The target is a ubiquitin-like domain-containing protein from Meloidogyne.

Target sequence: MPTIELRTITQQSFELEVENSETILQLKQKIAENKGGKDFPVDGQKLIYNGKVLEDNKTIGEVNVAAGKFIVVMVVKKAAPKASVTEATTTSEEKKIYYSRSKKRGDTNK

Starting minibinder: SSWPLKISKEMYDSMSEEARRIVRLTMLLLNQAGADKIDNIESTLNELFPDAKIKLRRIGNKVIVTLTHDGRTYVFTIEYPQ

In silico complex, binder last:
């Protein structure tokens, strides 16, 4: 019955039950369920332990939060991905955007 | 006993809300990880707030914070009670 204490920069403190096999991403999902997805959207959450931002793919067991310690949660704006060039015009977008372009992507043609 | 913040009310009131978020997070991370992790904390603060520049220096039981945001620079101290 592992329990993780979480704290926000607005001085809220709350606890969540977790399993050591759960990922940081799953913890973010639990936080959104507990505190509200509008205020704590999963993709905007940053979780910090030992002064370092936790990666989504780490497990609670790998983080190894010591007894009496807490994880800090804060919400930031989505950061631009470094290696993500998803605005590429030739891959998935070309089918969807090209077809939708005749209807939706004409917003500059008002 | 938490880390006491040594900042004038005038300085804090002059900060934007984003600058105040940085101050609060700095205090919270020092409380969480301790001043032994000051390099981690500094790196994380600068990662999370790319429009700011944050420098932390430990001197004895104090951490001196230099925060530059929106062309303004603030210098204040967070004291560790031991």

All structures and binding effects here are model predictions, not experimental measurements.

Binder L28, in helix 2, rests against target R7, I9, F70 and V72, while binder I41, in helix 3, grazes target G51. After L28I and I41L, is the binder predicted to attach better than the baseline, the best design so far?

Prediction: No, it attaches less well. I28 keeps target I9 and V72 but loses R7 and F70, and binder Q32 loses target V72. L41 still only grazes G51. Isoleucine branches closer to the backbone than leucine, which may limit its reach, but either edit could be responsible.

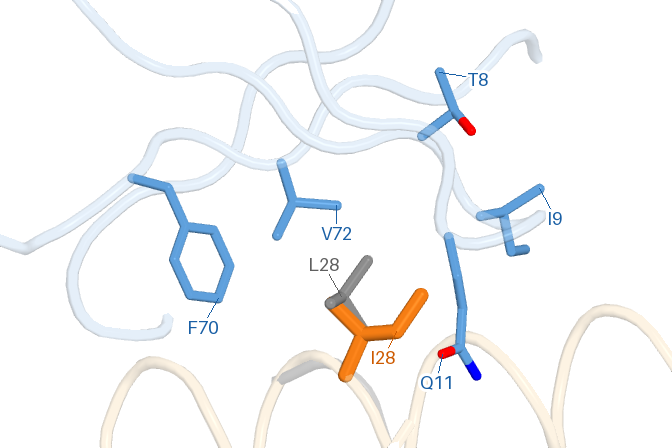
L28I beside target I9, F70 and V72, with the old side chain gray, the new one orange and target residues blue. Dashes in these pictures mark polar contacts in a single prediction; the text goes by what most predictions agree on, which may be fewer bonds.

The next variant pairs L28I with N31H, at a helix 2 position that brushes target R7 and F70. Is it predicted to be affinity-enhancing, affinity-reducing or neutral?

Prediction: Neutral. I28 again loses target R7 and F70, and H31 only skims them. Isoleucine is evidently tolerable in this pairing, so L28I alone may not explain the previous drop. The baseline stays.

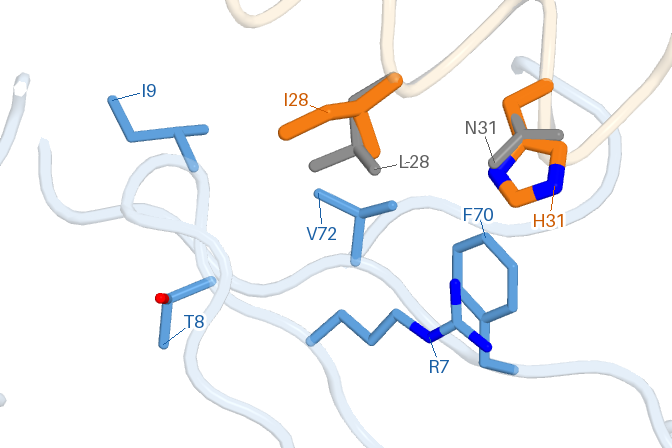
L28I and N31H near target R7, I9, F70 and V72.

Binder L5, in strand 1, has no steady target contact, and binder L48, in helix 3, leans on target K46 and V53. In deciding what to keep, should we expect L5P with L48I to bind worse than the baseline?

Prediction: No, it should bind better. The binder's new I48 keeps both neighbors and adds the target's I48 and M74. Binder R21, L28 and T44 gain target M74, T8 and V53, respectively. P5 makes no steady contact, so a snugger hydrophobic fit at position 48 is the likelier explanation, though it is not isolated. Both edits enter the baseline.

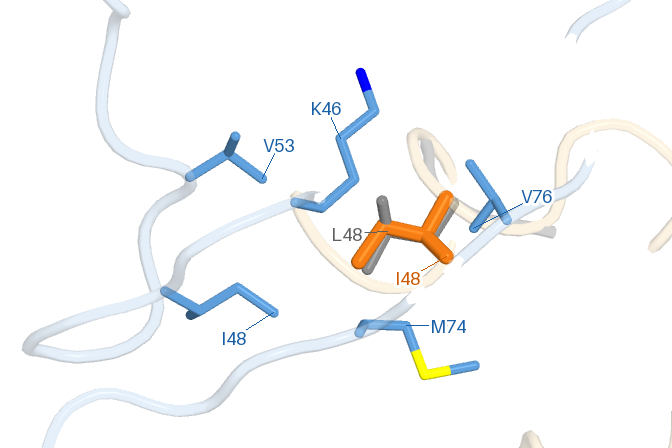
L48I among target K46, I48, V53 and M74.

Binder R21, in helix 2, lies against target I9 and M74 and hydrogen-bonds to the backbone of V75. Binder F49, in a loop, also touches M74. Is R21M with F49M a predicted upgrade for binding?

Prediction: No, it's a downgrade. M21 retains only target I9, and M49 hardly reaches M74. Methionine replaces neither arginine's hydrogen-bonding tip nor phenylalanine's broad ring, and either loss could matter.

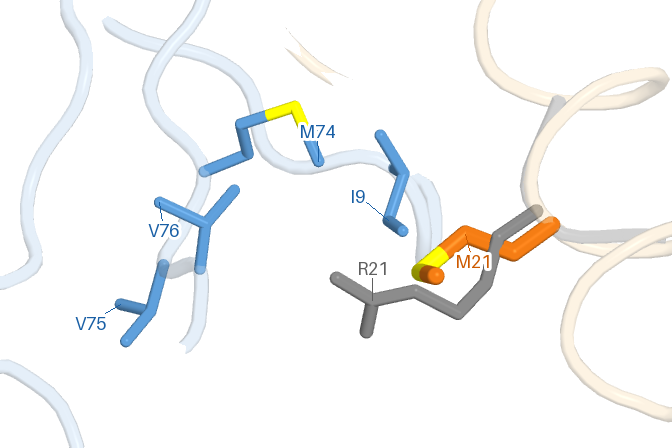
R21M near target I9, M74 and V75.

In helix 3, binder E47 brushes target V53, and binder I48 nestles among target K46, I48, V53 and M74. Is the E47V and I48Y variant a poorer binder in the model?

Prediction: Yes, far poorer. V47 has no steady contact. Y48 loses the target's I48, as does binder T44. Tyrosine's long, polar-tipped ring probably fits poorly where leucine and isoleucine sit comfortably, although E47V may contribute.

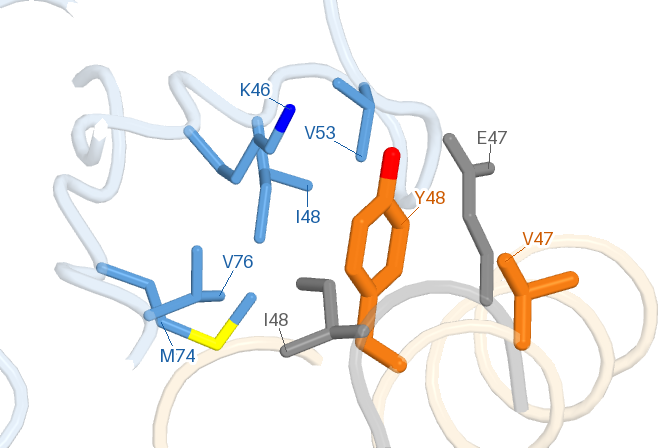
I48Y and E47V near target K46, I48, V53 and M74.

Binder Q32, in helix 2, hydrogen-bonds to the target backbone at I48, N50, G51 and F70, and sits against Y49, F70 and V72. Does Q32V bring stronger predicted binding?

Prediction: No, binding weakens sharply. V32 still touches target F70 and V72, but the whole hydrogen-bond network disappears. Glutamine's amide can both donate and accept hydrogen bonds, and a short hydrocarbon presumably leaves those backbone groups without partners.

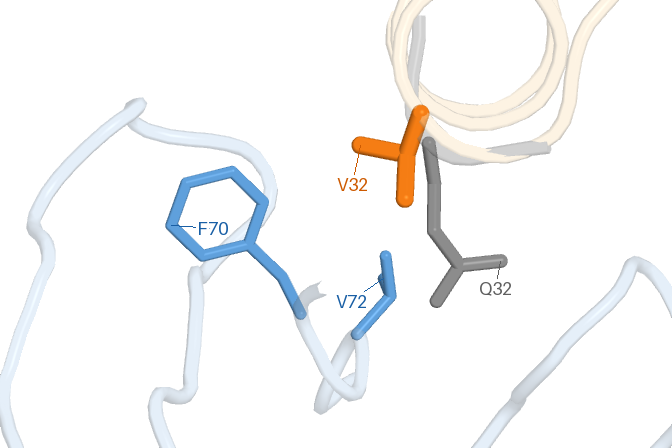
Q32V beside target F70 and V72.

Binder Y12, in helix 1, has no steady contact with the target. After Y12W, is the binder expected to attach better?

Prediction: No, about as before. W12 finds no steady partner either, so the larger ring seems to have nothing to work with. Binder T44 loses target V53 without apparent cost, and the baseline is unchanged.

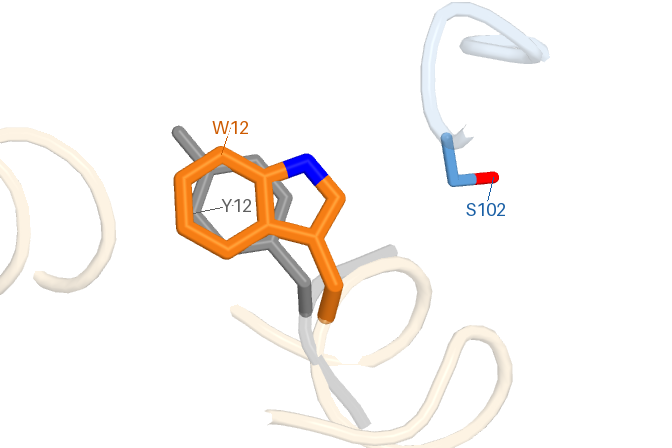
Y12W with target S102.

In the baseline, binder L28 contacts target T8, I9, F70 and V72. Does the model class L28M as affinity-enhancing, affinity-reducing or neutral?

Prediction: Affinity-reducing. M28 gains target R7 but loses F70, and binder R21, R24 and I48 lose target M74, I9 and K46, respectively. The flexible methionine may seat the helix less well. Losing F70 is unlikely to be the whole story, since the neutral L28I variant loses it too.

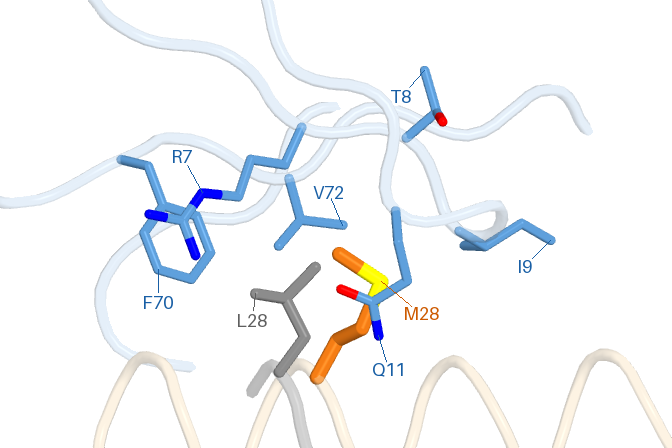
L28M among target R7, T8, I9, F70 and V72.

Binder A33, in helix 2, sits against target N50. Should we expect A33R to bind worse than the baseline?

Prediction: Yes, much worse. R33 gains a hydrogen bond to target N50, but brings its positive charge near target K69, and binder Q32 loses its bond to the target's G51 backbone. Bulk beside Q32, compounded by repulsion, probably outweighs the new bond.

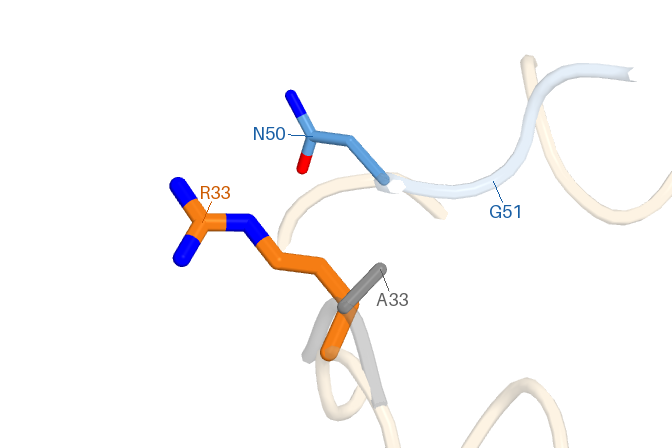
A33R next to target N50 and G51.

Binder K62, in strand 3, makes no lasting contact with the target. Is K62R an upgrade for predicted binding?

Prediction: No, it's a sideways move. R62 also stays clear of the target, and exchanging one positive side chain for another away from the interface would be expected to do little. The edit is not kept.

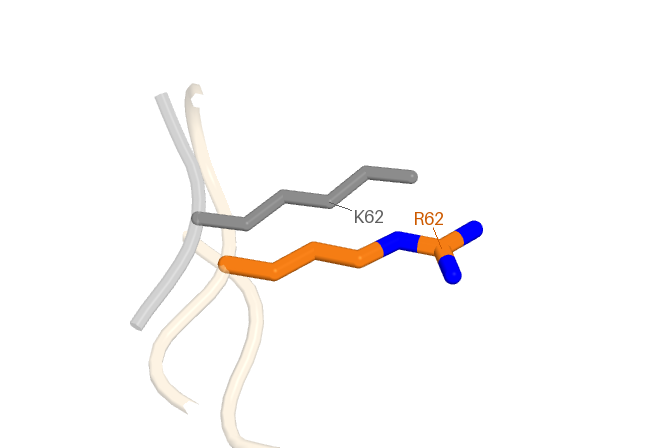
K62R, with no target residue close enough to draw.

Binder T44, in helix 3, touches target I48 and V53 and hydrogen-bonds to the backbone of G51. Is the T44Y variant predicted to be a poorer binder?

Prediction: Yes, by a wide margin. The model cannot place this variant on the target reliably, so its contacts are uncertain. Threonine offers a hydroxyl and a methyl in very little space, and tyrosine is probably too large to stand in.

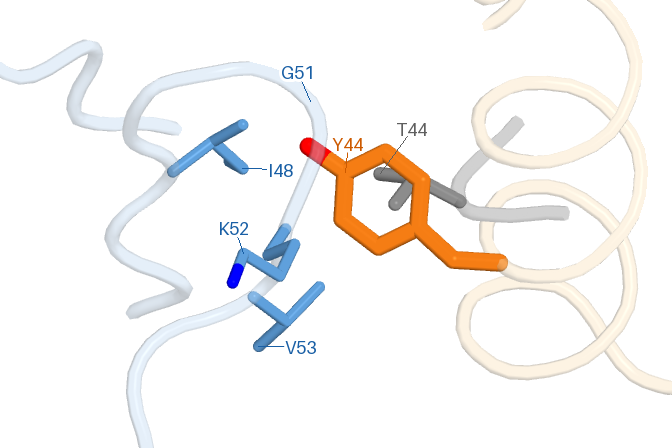
T44Y near target I48, G51, K52 and V53.

Binder A33 rests on target N50, which binder K37 skims from a loop. Does A33I with K37G bring stronger binding in the model?

Prediction: No, binding weakens greatly. I33 still touches target N50 and G37 has no steady contact, but the binder settles differently and its N40 loses a hydrogen bond to the N50 backbone. Together with A33R, this suggests little room at position 33, though glycine may also loosen the loop.

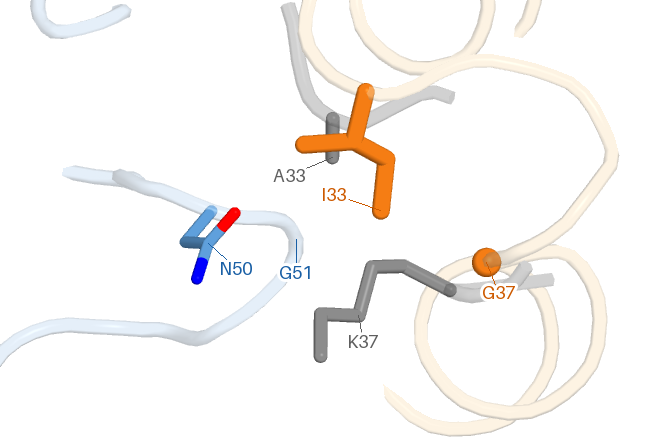
A33I and K37G near target N50 and G51.

Binder R21 spans target I9, M74 and the V75 backbone, while binder E47 lightly touches target V53. After the charge reversals R21E and E47K, is the binder predicted to attach better?

Prediction: No, it attaches less well. E21 keeps only target I9, and K47 has no steady contact. Glutamate is shorter than arginine and cannot ordinarily donate a hydrogen bond, a plausible cause, though the effect of E47K is not separated out.

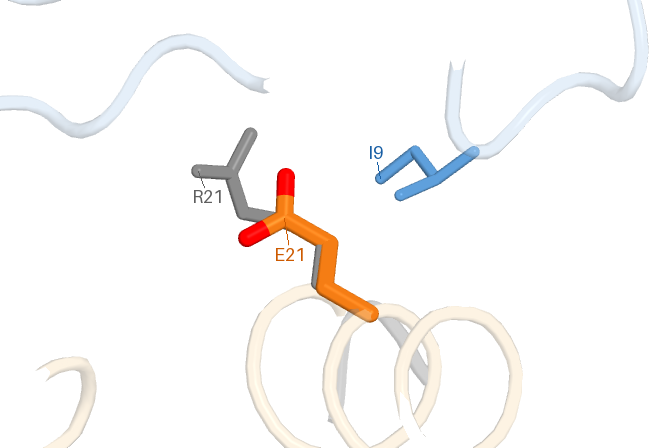
R21E beside target I9.

In helix 2, binder L25 covers target I9 and M74, and binder L29 covers target I48 and V72. Is L25F with L29S expected to be affinity-enhancing, affinity-reducing or neutral?

Prediction: Affinity-reducing. F25 spreads onto target I48 and V72, while S29 lets go of both. Binder Q32 also loses its bonds to the target backbone at I48 and G51. The ring seems to take over leucine's neighbors without preserving the fit around Q32, but neither edit is tested alone.

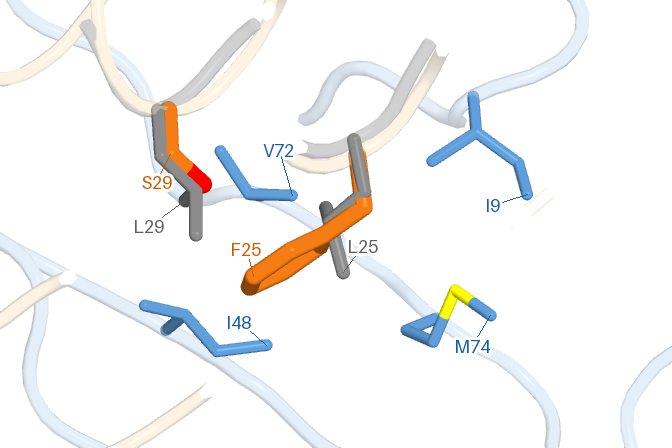
L25F and L29S over target I9, I48, V72 and M74.

L29R changes only the binder leucine that lies on target I48 and V72. Should we expect it to bind worse than the baseline?

Prediction: Yes, far worse. No dependable bound arrangement emerges, so the new contacts are unknown. Burying a charge against hydrophobic residues is usually costly, and both this and the L29S variant are consistent with a need for a nonpolar side chain here.

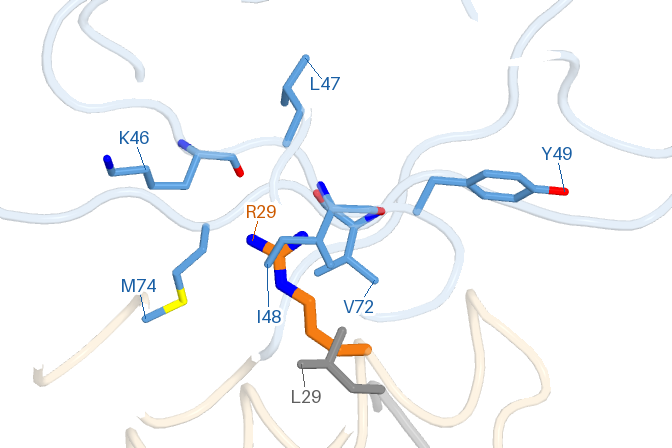
L29R, with the variant laid onto the earlier design's pose, near target I48, Y49, V72 and M74.

R21L is a lone edit to the binder arginine that contacts target I9, M74 and the V75 backbone. Is it a predicted upgrade for binding?

Prediction: No, it's a downgrade. Like methionine and glutamate, leucine keeps only target I9, and binder F49 loses target M74 as well. With no second edit involved, this is the clearest sign that arginine's reach and hydrogen bond are useful.

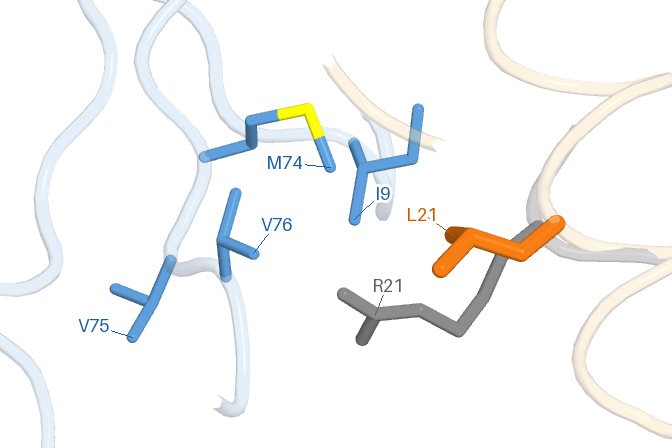
R21L near target I9, M74 and V75.

Binder P4, in strand 1, has no steady target contact. Is the P4R variant a poorer binder in the model?

Prediction: No, it is a better binder. R4 only grazes target S100, but the binder repositions on the target, its L28 gaining target R7 and its T44 losing V53. These contacts do not clearly explain the gain. P4R joins the baseline.

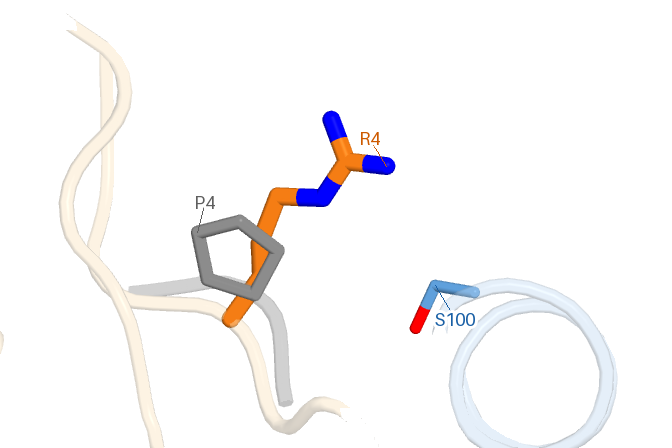
P4R near target S100.

In this baseline, binder Y12 now rests against I97, in a target helix. Does Y12W bring stronger predicted binding in this setting?

Prediction: No, binding matches the baseline. W12 trades target I97 for Y98 and Y99, the binder shifts, and its P5 and R24 also meet Y98. The added contacts bring no clear benefit, so the edit is not kept.

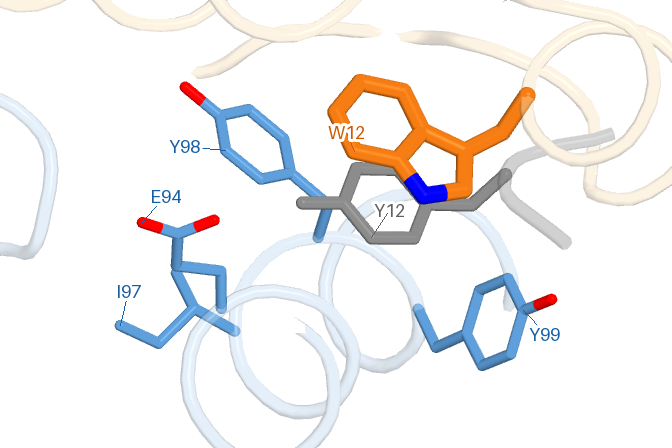
Y12W near target I97, Y98 and Y99.

The best design overall carries P4R, L5P and L48I. It is predicted to bind far better than the starting design, and its modelled interface is confident.

Final sequence: SSWRPKISKEMYDSMSEEARRIVRLTMLLLNQAGADKIDNIESTLNEIFPDAKIKLRRIGNKVIVTLTHDGRTYVFTIEYPQ

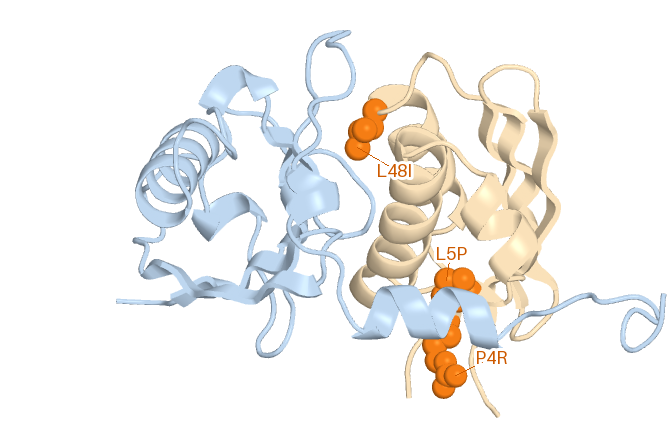
The final complex, with the target pale blue, the binder pale orange and side chains that differ from the start as orange spheres.

The predictions favor a binder that covers the target's hydrophobic patch of I9, I48, V72 and M74 with well-fitted nonpolar side chains. On the binder, that means leucines at 25, 28 and 29, isoleucine at 48 and phenylalanine at 49, although the evidence at 25, 48 and 49 comes from paired edits.

Around that patch, they favor polar side chains that reach the target's backbone: binder Q32 to target I48, N50, G51 and F70, binder R21 to target V75, and binder N40 and T44 to target N50 and G51. Arginine at binder position 4 helps for unclear reasons, and binder Y12 and M27 touch target I97 without any demonstrated benefit.

The predictions argue against removing the hydrogen-bonding groups at binder positions 21 and 32, putting charge at 29, or adding bulk at 33, 44 or 48. On this target, a new contact appears to be worth little if it disturbs the ones already in place.